Client: The target is the glycosyl transferase-like domain-containing bacterial spore protein YkvP/CgeB: MITVLVSYERISLFHTMEPFFSKKFRKLFHFTQSPEYCLTKDKNSVLFMERCFQHREPRDLASDELSLIKKLRDKYKTIVFLNGQPEAGTNRLDLLPYVDRLFYKSVFSDPGNYTKDLYAKNLFADYYHKKFNISDKDTEYRYKPVVSIGDIKRIELSWNIGVGNYPRKNWPQRAGVVLARSGFPGLRQFFKTKLKKRPSDFSDPARPIAVHARIDPVSCESIAYQRRLYIEKSATNKLFLTGIVPQNQYYQELKKSKMTLSPFGWGEVCFRDFEAIISGSLLLKPDMSHLKTWPDVYIPYETYIPTNWDGTDLIEKAEAYLSNDQERKRIAENAWEQYRSQLAGLDDRFISIFHDIL

The starting design is an 82-residue minibinder: SIEEFNKALKQFLKRLLRKLLAKYKKAEDTGDYEGMDELDDLGTRVVNAIEDLEALEPNYKPEYRRYDPRRDEDGGYDGLDR

Modelled complex:
């Protein structure tokens, strides 16, 4: 029996819990929201911490969080921490002394990046800061480098937001939270991934929308700069469908789009990426080669088209793939098949990651 | 007692919310966006009522009611008004 301490602080917690509810594993896990239960009553020796210590901005552990993790370290033989933050491998690295394994939804492809002094929690935000002097006005987080090779090896890849079902409306997200707090396991199916029917018209030349670019800027300067840059480059080009529309129209447009532009957001992996793939639209996205993530739908020129982070090749690449129907369709089909294939292996991947614990 | 009534009401509302979620999920899976929108008012009222009842409990945590898209967005802000 493995104890899973789950923080129900955030609405988004449940879309990535799908592997825990697999018929193969669900009886192995005891879910609790109570740190006091973990400290005083639990007799299990293995603790999973699912999305605990979630905060708006990255920061060092608070004194109460540090106190708790030290007590948990003393009690449990094995602690596995599954980070719920969207940032690739940088948030809560101060957990490393207190846990056996630390998981992120994405990790740096080059482990050497963990040793660098970064302006912000994302490599792309650090890039814009250093190259274009972009800084946040309200707070400034400095990533503290990991100095030990042994510690870097304990930073591991979990799975991204392509796993699970993130509800589109606010009330179902809140409903998931309140029902989960009641220990209501009958709703685990609500959060399961359901890959939609295979499109019959991948990026078809008859699709009326050339490049879907319904991009909403984010508030944080160091993170949002890329979106503004891409919006500026696309706003004056008639190939790009820009602006903000109601969610139902947005989703219907994706099914009618040859290509979908998906810049980075709070993290690099966005819900738009999977929405585009499911809709049979070719994904046009800033280069993802700095990260490893799973499901991996970011294979350049095979499942998506990478663009420069400064957007200098955006228009050129859009035009090139709009004029090449065969290649555009091939890549969109590959992306859907890659996503399907990886999702089919979810349980096996979960076993592979945790075989020494399960 | 008022406490006993509130607990019974909360359990009833949770059963109703479960049924509303099942209907919502079916509509979402079939692409019935009008059916999803028809559930919005009742779904919101029921979840608000449950959250209000939770706010009366001694173990209430105020952060349970706070929605912050910056903290709730896994992989981006795109889950809001796309």
């Amino acid at each position: 029996m493995i104890t899973v301490l789950v923080s129900y602080e955030r609405i988004s917690l449940f879309h990535t819990m799908e592997p825990f509810f697999s018929k193969k594993f669900r009886k192995l896990f005891h879910f609790t929201q109570s740190p006091e239960y973990c400290l005083t009553k639990d007799k299990n020796s293995v603790l999973f911490m699912e999305r605990c210590f979630q905060h708006r901005e990255p920061r060092d552990l608070a004194s109460d969080e540090l106190s708790l993790i030290k007590k948990l370290r003393d009690k449990y033989k094995t602690i596995v921490f599954l980070n719920g933050q969207p940032e690739a491998g940088t948030n809560r690295l101060d957990l490393l002394p207190y846990v056996d394994r630390l998981f992120y939804k994405s990790v740096f492809s080059d482990p050497g990046n963990y040793t660098k002094d970064l302006y912000a929690k994302n490599l792309f935000a650090d890039y814009y800061h250093k190259k274009f002097n972009i800084s946040d006005k309200d707070t400034e987080y400095r990533y503290k480098p990991v100095v030990s090779i042994g510690d870097i090896k304990r930073i591991e890849l979990s799975w991204n937001i392509g796993v699970g079902n993130y509800p589109r409306k606010n009330w179902p997200q809140r409903a998931g939270v309140v029902l989960a707090r009641s220990g209501f396991p009958g709703l685990r199916q609500f959060f399961k991934t359901k890959l939609k029917k295979r499109p019959s018209d991948f990026s078809d030349p008859a699709r009326p929308i050339a490049v879907h670019a319904r991009i909403d800027p984010v508030s944080c300067e160091s993170i949002a700069y890329q979106r503004r840059l891409y919006i500026e480059k696309s706003a004056t080009n008639k190939l790009f469908l820009t602006g903000i529309v109601p969610q139902n129209q947005y989703y219907q447009e994706l099914k009618k789009s040859k290509m979908t532009l998906s810049p980075f957001g709070w993290g690099e992996v966005c819900f738009r990426d999977f929405e585009a793939i499911i809709s049979g639209s070719l994904l046009l996205k800033p280069d993802m080669s700095h990260l490893k993530t799973w499901p991996d739908v970011y294979i350049p020129y095979e499942t998506y088209i990478p663009t420069n982070w400064d957007g200098t090749d955006l228009i050129e690449k859009a035009e090139a793939y709009l004029s090449n129907d065969q290649e555009r369709k091939r890549i969109a089909e590959n992306a859907w098949e890659q996503y399907r294939s990886q999702l089919a292996g979810l349980d096996d991947r979960f076993i592979s990651i945790f075989h020494d614990i399960l | 007692s008022i406490e006993e009534f509130n607990k019974a009401l909360k359990q009833f509302l949770k059963r109703l919310l479960r049924k509303l979620l099942a209907k919502y999920k079916k509509a979402e899976d079939t692409g019935d966006y009008e059916g999803m929108d028809e559930l919005d008012d009742l779904g919101t009222r029921v979840v608000n009522a449950i959250e209000d009842l939770e706010a009366l409990e001694p173990n209430y945590k105020p952060e349970y009611r706070r929605y912050d898209p910056r903290r709730d967005e896994d992989g981006g802000y795109d889950g809001l008004d796309r």

How does it sit?

Consultant: Two binder helices lie against the target helix around Trp171. Binder Leu17, Leu20, Leu21 and Val47 pack on that tryptophan, while acidic residues on helix 2 pair with target Lys169, Arg174 and Arg181. A long closing loop reaches toward target Arg56, Trp266 and Glu275. All structures and binding effects here are predictions, so experiments might disagree.

Client: What do E28S and D40Y do?

Consultant: Computed binding goes down sharply, so the start remains the working design. Binder Glu28, on helix 1, hydrogen-bonds to target Asn165, and Asp40, on helix 2, forms a salt bridge with target Lys169 and a hydrogen bond with Trp171. Losing these acids may remove polar anchors, but the variant cannot be placed reliably enough to tell.

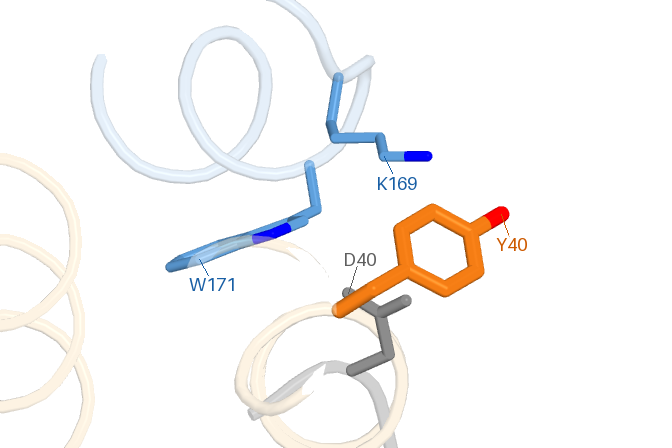
D40Y is shown with the old side chain in gray, the new one in orange, and target Lys169 and Trp171 in blue. Each close-up shows one of several predicted models, with close polar atoms joined by dashes; the description keeps to bonds found in a majority of the models.

Client: What about L21I with E28L?

Consultant: This variant ranks lower and is set aside. On helix 1, Ile21 keeps leucine's packing on target Trp171, Ala175 and Phe190 but loses Pro172. Binder Leu28 gives up glutamate's hydrogen bonds and only grazes target Lys196. The binder shifts, and either loss could matter.

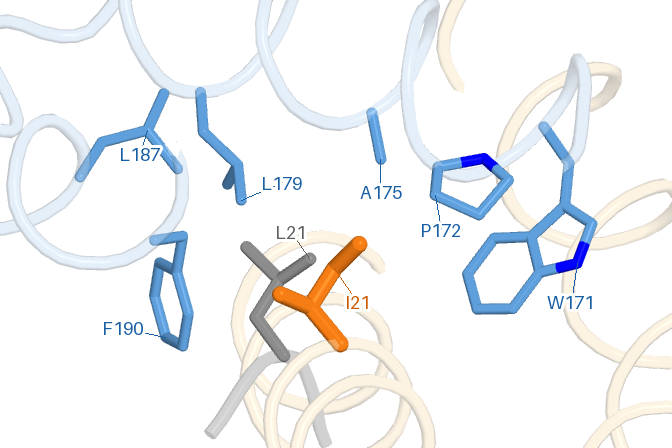
L21I is shown among target Trp171, Pro172, Ala175 and Phe190.

Client: And D81R with R82A, at the binder's tip?

Consultant: The rank is about level, and the working design stays. Binder Arg82 packs on target Tyr250 and pairs with Glu275, while Asp81 has no lasting partner. In the shifted pose, both new residues merely brush target Ile244, Val245 and Pro246, suggesting that the terminal salt bridge is dispensable.

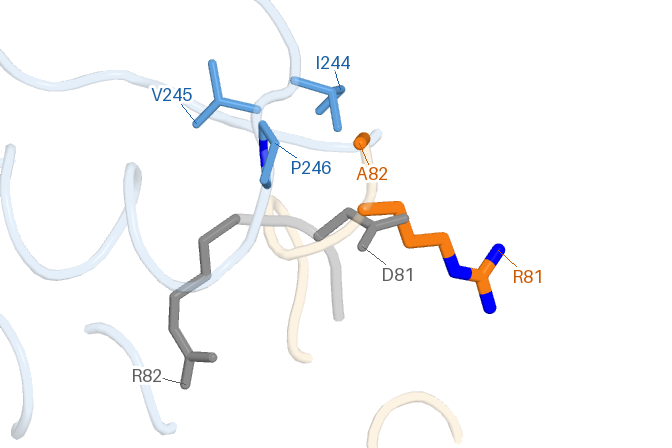
R82A and D81R appear near target Ile244, Val245 and Pro246, with the old binder overlaid on the new pose.

Client: How do R18A and D68N fare?

Consultant: Together they are expected to enhance affinity, and this becomes the working design. On helix 1, Arg18 packs on target Leu187, whereas Ala18 meets Phe184. In the loop, Asn68 loses aspartate's salt bridge to target Arg56. The binder shifts, and its Tyr24 gains a hydrogen bond to the target's Arg168 backbone. A small nonpolar residue may suit the greasy patch facing position 18, though neither edit is tested alone.

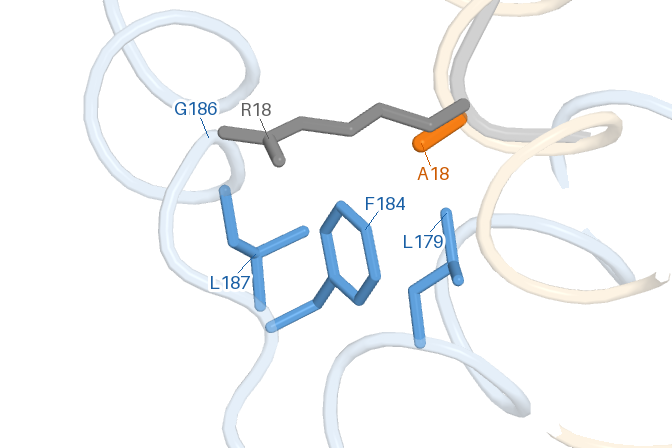
R18A is shown beside target Leu179, Phe184 and Leu187.

Client: What happens with E28V and E73Y?

Consultant: The variant scores far below the working design. There, binder Glu28 now pairs with target Arg168 and bonds to its backbone, while loop residue Glu73 rests on target Gln85 and Pro86. Neither replacement holds a steady contact. The pose moves and binder Tyr24 loses its bonds to the target backbone, so the disruption seems to spread.

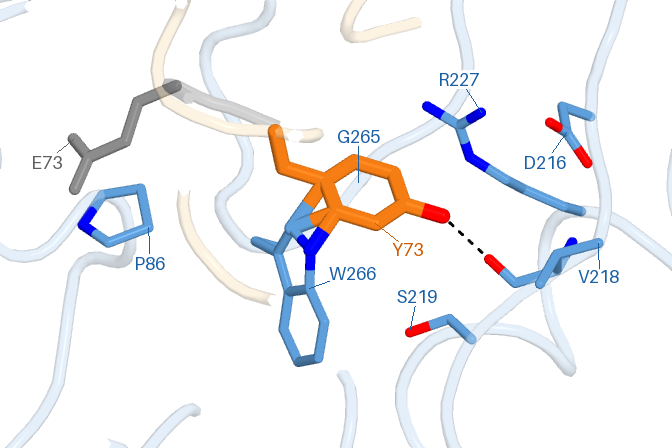
E73Y is shown with target Pro86, Asp216, Arg227 and Trp266.

Client: What about G43I with R82M?

Consultant: Computed binding drops steeply. Binder Gly43, on helix 2, lightly touches target Trp171, and the backbone of binder Arg82 bonds to target Arg227 and Arg272. The variant has no dependable pose. Since an earlier variant tolerates losing Arg82, crowding of the tryptophan by isoleucine is the likelier cause.

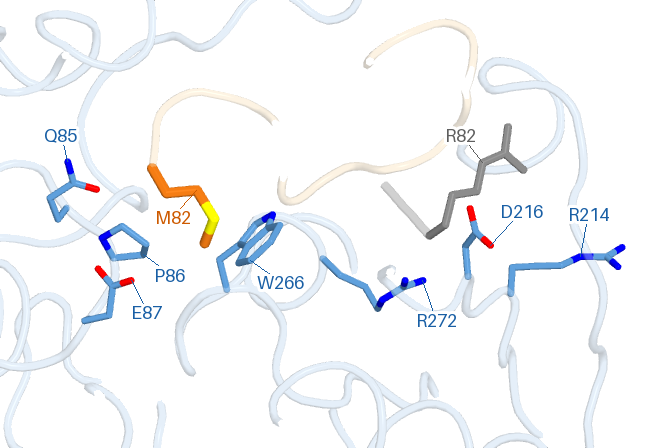
R82M appears near target Asp216, Trp266 and Arg272, with the variant overlaid on the earlier design's pose.

Client: And G43W with D74S?

Consultant: This also ranks far lower. Binder Gly43 only skims target Trp171, as loop residue Asp74 does target Ser12 and Tyr166. No trustworthy arrangement emerges for the variant, but a bulky ring at position 43 may keep helix 2 from settling against the target.

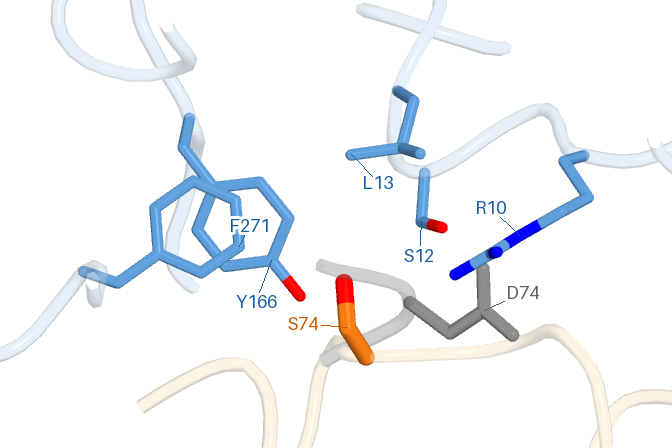
D74S is shown with target Arg10, Ser12 and Tyr166.

Client: How about D40T with G43A?

Consultant: The pair underperforms heavily in silico. Both new residues pack on target Trp171, but Thr40 lacks aspartate's hydrogen bond to it and the salt bridge to Lys169. The binder shifts, and its Leu20 leaves the tryptophan. Either the lost polar contacts or the added methyl at position 43 could be responsible.

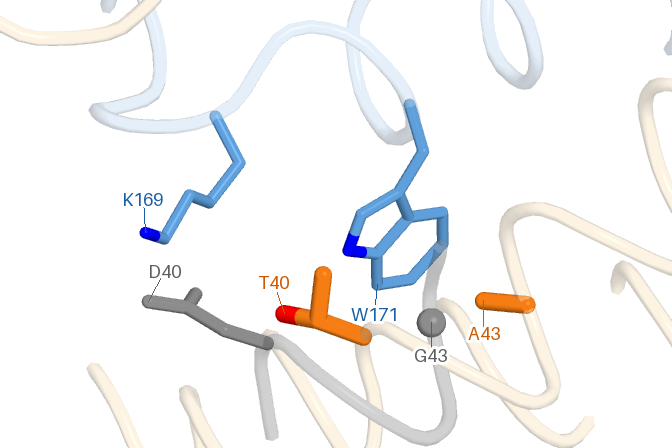
D40T and G43A are shown against target Lys169 and Trp171.

Client: What do K14N and E54D do?

Consultant: Computed binding is essentially unchanged, and neither is kept. On helix 1, Asn14 retains lysine's packing on target Leu179 and hydrogen bond to Ser182, and adds Phe184. On helix 2, the shorter Asp54 loses the salt bridge to target Arg181. These effects may be minor or may cancel.

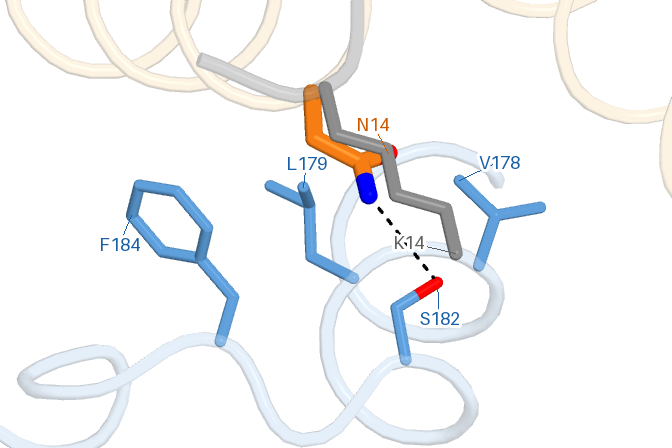
K14N is shown beside target Leu179, Ser182 and Phe184.

Client: And K14L with G79S?

Consultant: This variant ranks higher and becomes the working design. Binder Leu14 gives up the hydrogen bond to target Ser182 but packs on Val178 and Phe184 as well as Leu179 and Ser182, a largely nonpolar patch that should suit leucine. Where binder Gly79 hardly meets target Arg227, Ser79 bonds to it through the backbone. The pose shifts, and binder Leu80 gains a backbone bond with target Trp266. Both edits may contribute.

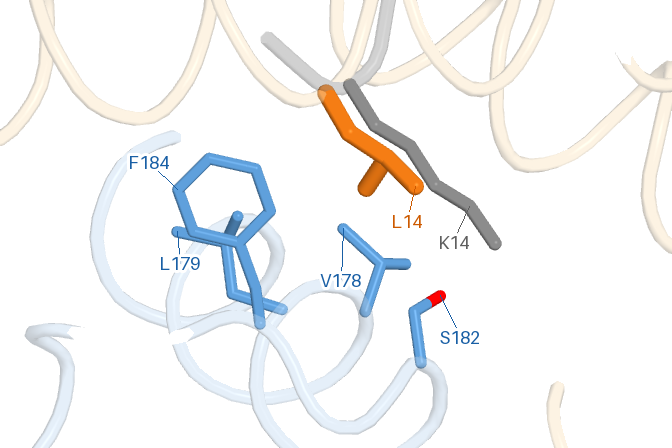
K14L is shown among target Val178, Leu179, Ser182 and Phe184.

Client: What if L14K is combined with D78L?

Consultant: That is expected to reduce affinity, so the working design stands. Binder Lys14 regains its bond to target Ser182 but loses Val178 and Phe184. In the loop, Leu78 packs on target Asp216 where aspartate has no steady partner, while binder Ser79 loses its bond to target Arg227. This fits a preference for leucine at position 14 without isolating it.

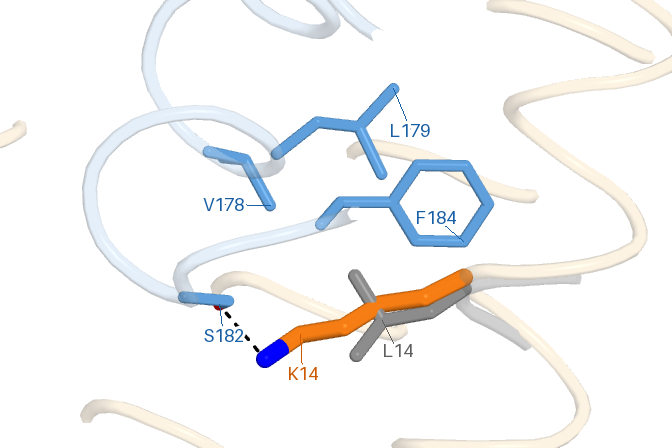
L14K is shown facing target Val178, Leu179, Ser182 and Phe184.

Client: How do L17A and E63S compare?

Consultant: They score about the same and are not carried forward. On helix 1, Ala17 loses leucine's packing on target Trp171 and Ala175 and just grazes Leu179. Loop residue Ser63 hydrogen-bonds to target Glu9 where glutamate packs against it. New packing by binder Ala22 on target Phe190, and by binder Val47 on target Ala175, may compensate.

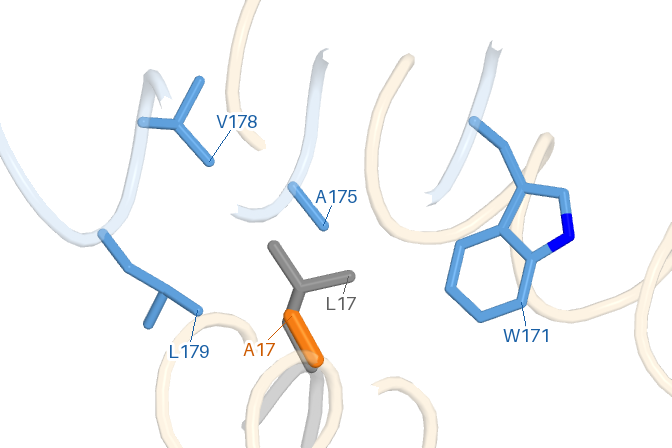
L17A is shown with target Trp171, Ala175 and Leu179.

Client: What about L21F with Y24M?

Consultant: Computed binding goes down. Binder Phe21 keeps target Pro172 and Phe190 but trades Ala175 for Leu187. Further along helix 1, Met24 preserves tyrosine's packing but has no hydroxyl to bond to the target backbone at Arg168 and Lys169. The pose shifts and binder Glu28 loses its salt bridge. Extra bulk and lost hydrogen bonds are both plausible causes.

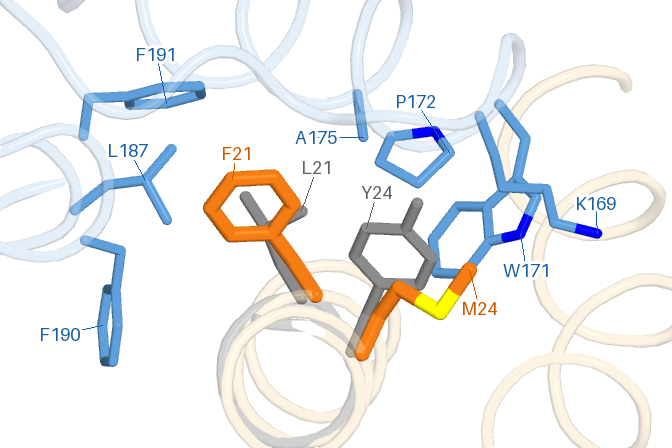
L21F and Y24M are shown with target Lys169, Trp171, Pro172, Leu187 and Phe190.

Client: And I50L with R82F?

Consultant: The rank hardly moves, so neither is adopted. On helix 2, Leu50 packs on target Val178 just as isoleucine does. In a shifted pose, binder Phe82 drops arginine's bonds to target Tyr251, Arg272 and Glu275 and finds no steady partner. Again, the terminal residue seems to matter little.

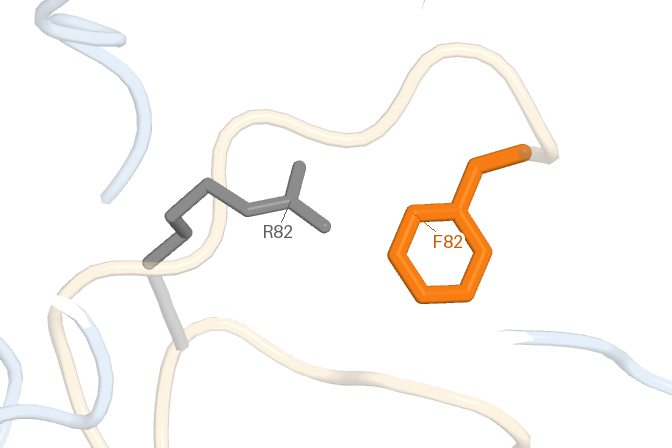
R82F is shown with the old binder overlaid on the new pose and no target residue near enough to draw.

Client: What do Y24L and R66E do?

Consultant: The variant scores below the working design. Binder Leu24 still packs on target Trp171 and Pro172 but loses tyrosine's backbone bonds, and binder Glu28 lets go of target Arg168. In the loop, Arg66 has no steady contact and Glu66 only brushes target Arg10 and Arg56. Taken with the methionine variant, this suggests that the tyrosine hydroxyl matters.

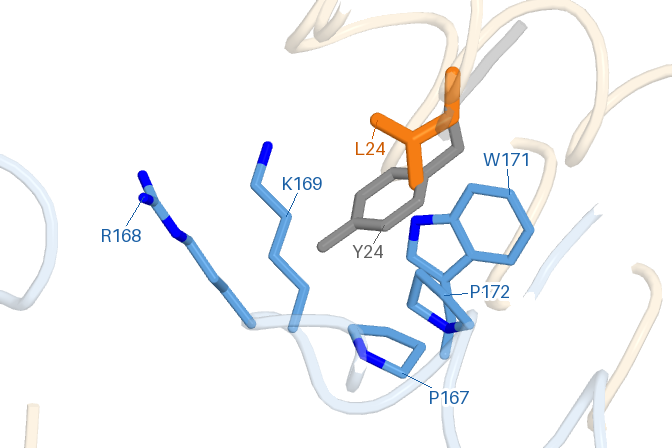
Y24L is shown beside target Arg168, Lys169, Trp171 and Pro172.

Client: Which design ranks highest overall?

Consultant: The one carrying K14L, R18A, D68N and G79S. It scores far above the start and has a confidently predicted interface: SIEEFNKALKQFLLRLLAKLLAKYKKAEDTGDYEGMDELDDLGTRVVNAIEDLEALEPNYKPEYRRYNPRRDEDGGYDSLDR

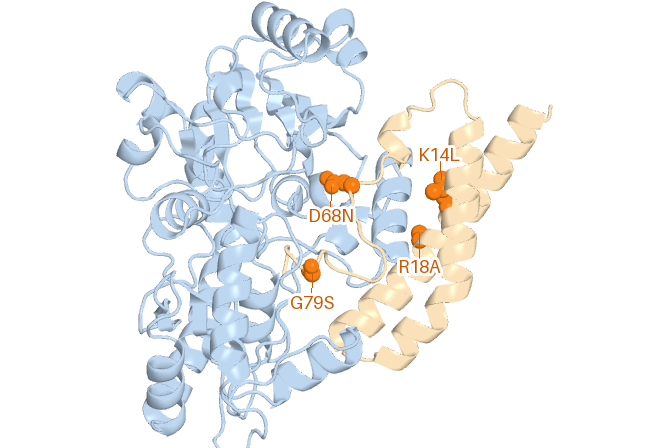
The final complex has the target in pale blue and the binder in pale orange, with side chains that differ from the start as orange spheres.

Client: So what does this target want from a binder?

Consultant: Because the edits come in pairs, each preference is an inference. The predictions favor nonpolar residues facing the target's Val178 to Phe184 patch, with leucine at binder position 14 and alanine at 18, along with binder Leu21 against target Pro172 and Phe190. In the loop, they favor Ser79 and Leu80 making backbone bonds to target Arg227 and Trp266, while binder positions 17, 50, 54 and 82 appear more forgiving.

Around target Arg168, Lys169 and Trp171, they favor specific polar partners: tyrosine at binder position 24, glutamate at 28 and aspartate at 40, with glycine at 43 leaving room for the tryptophan. They argue against removing that hydroxyl, neutralizing either acid or adding a side chain at position 43.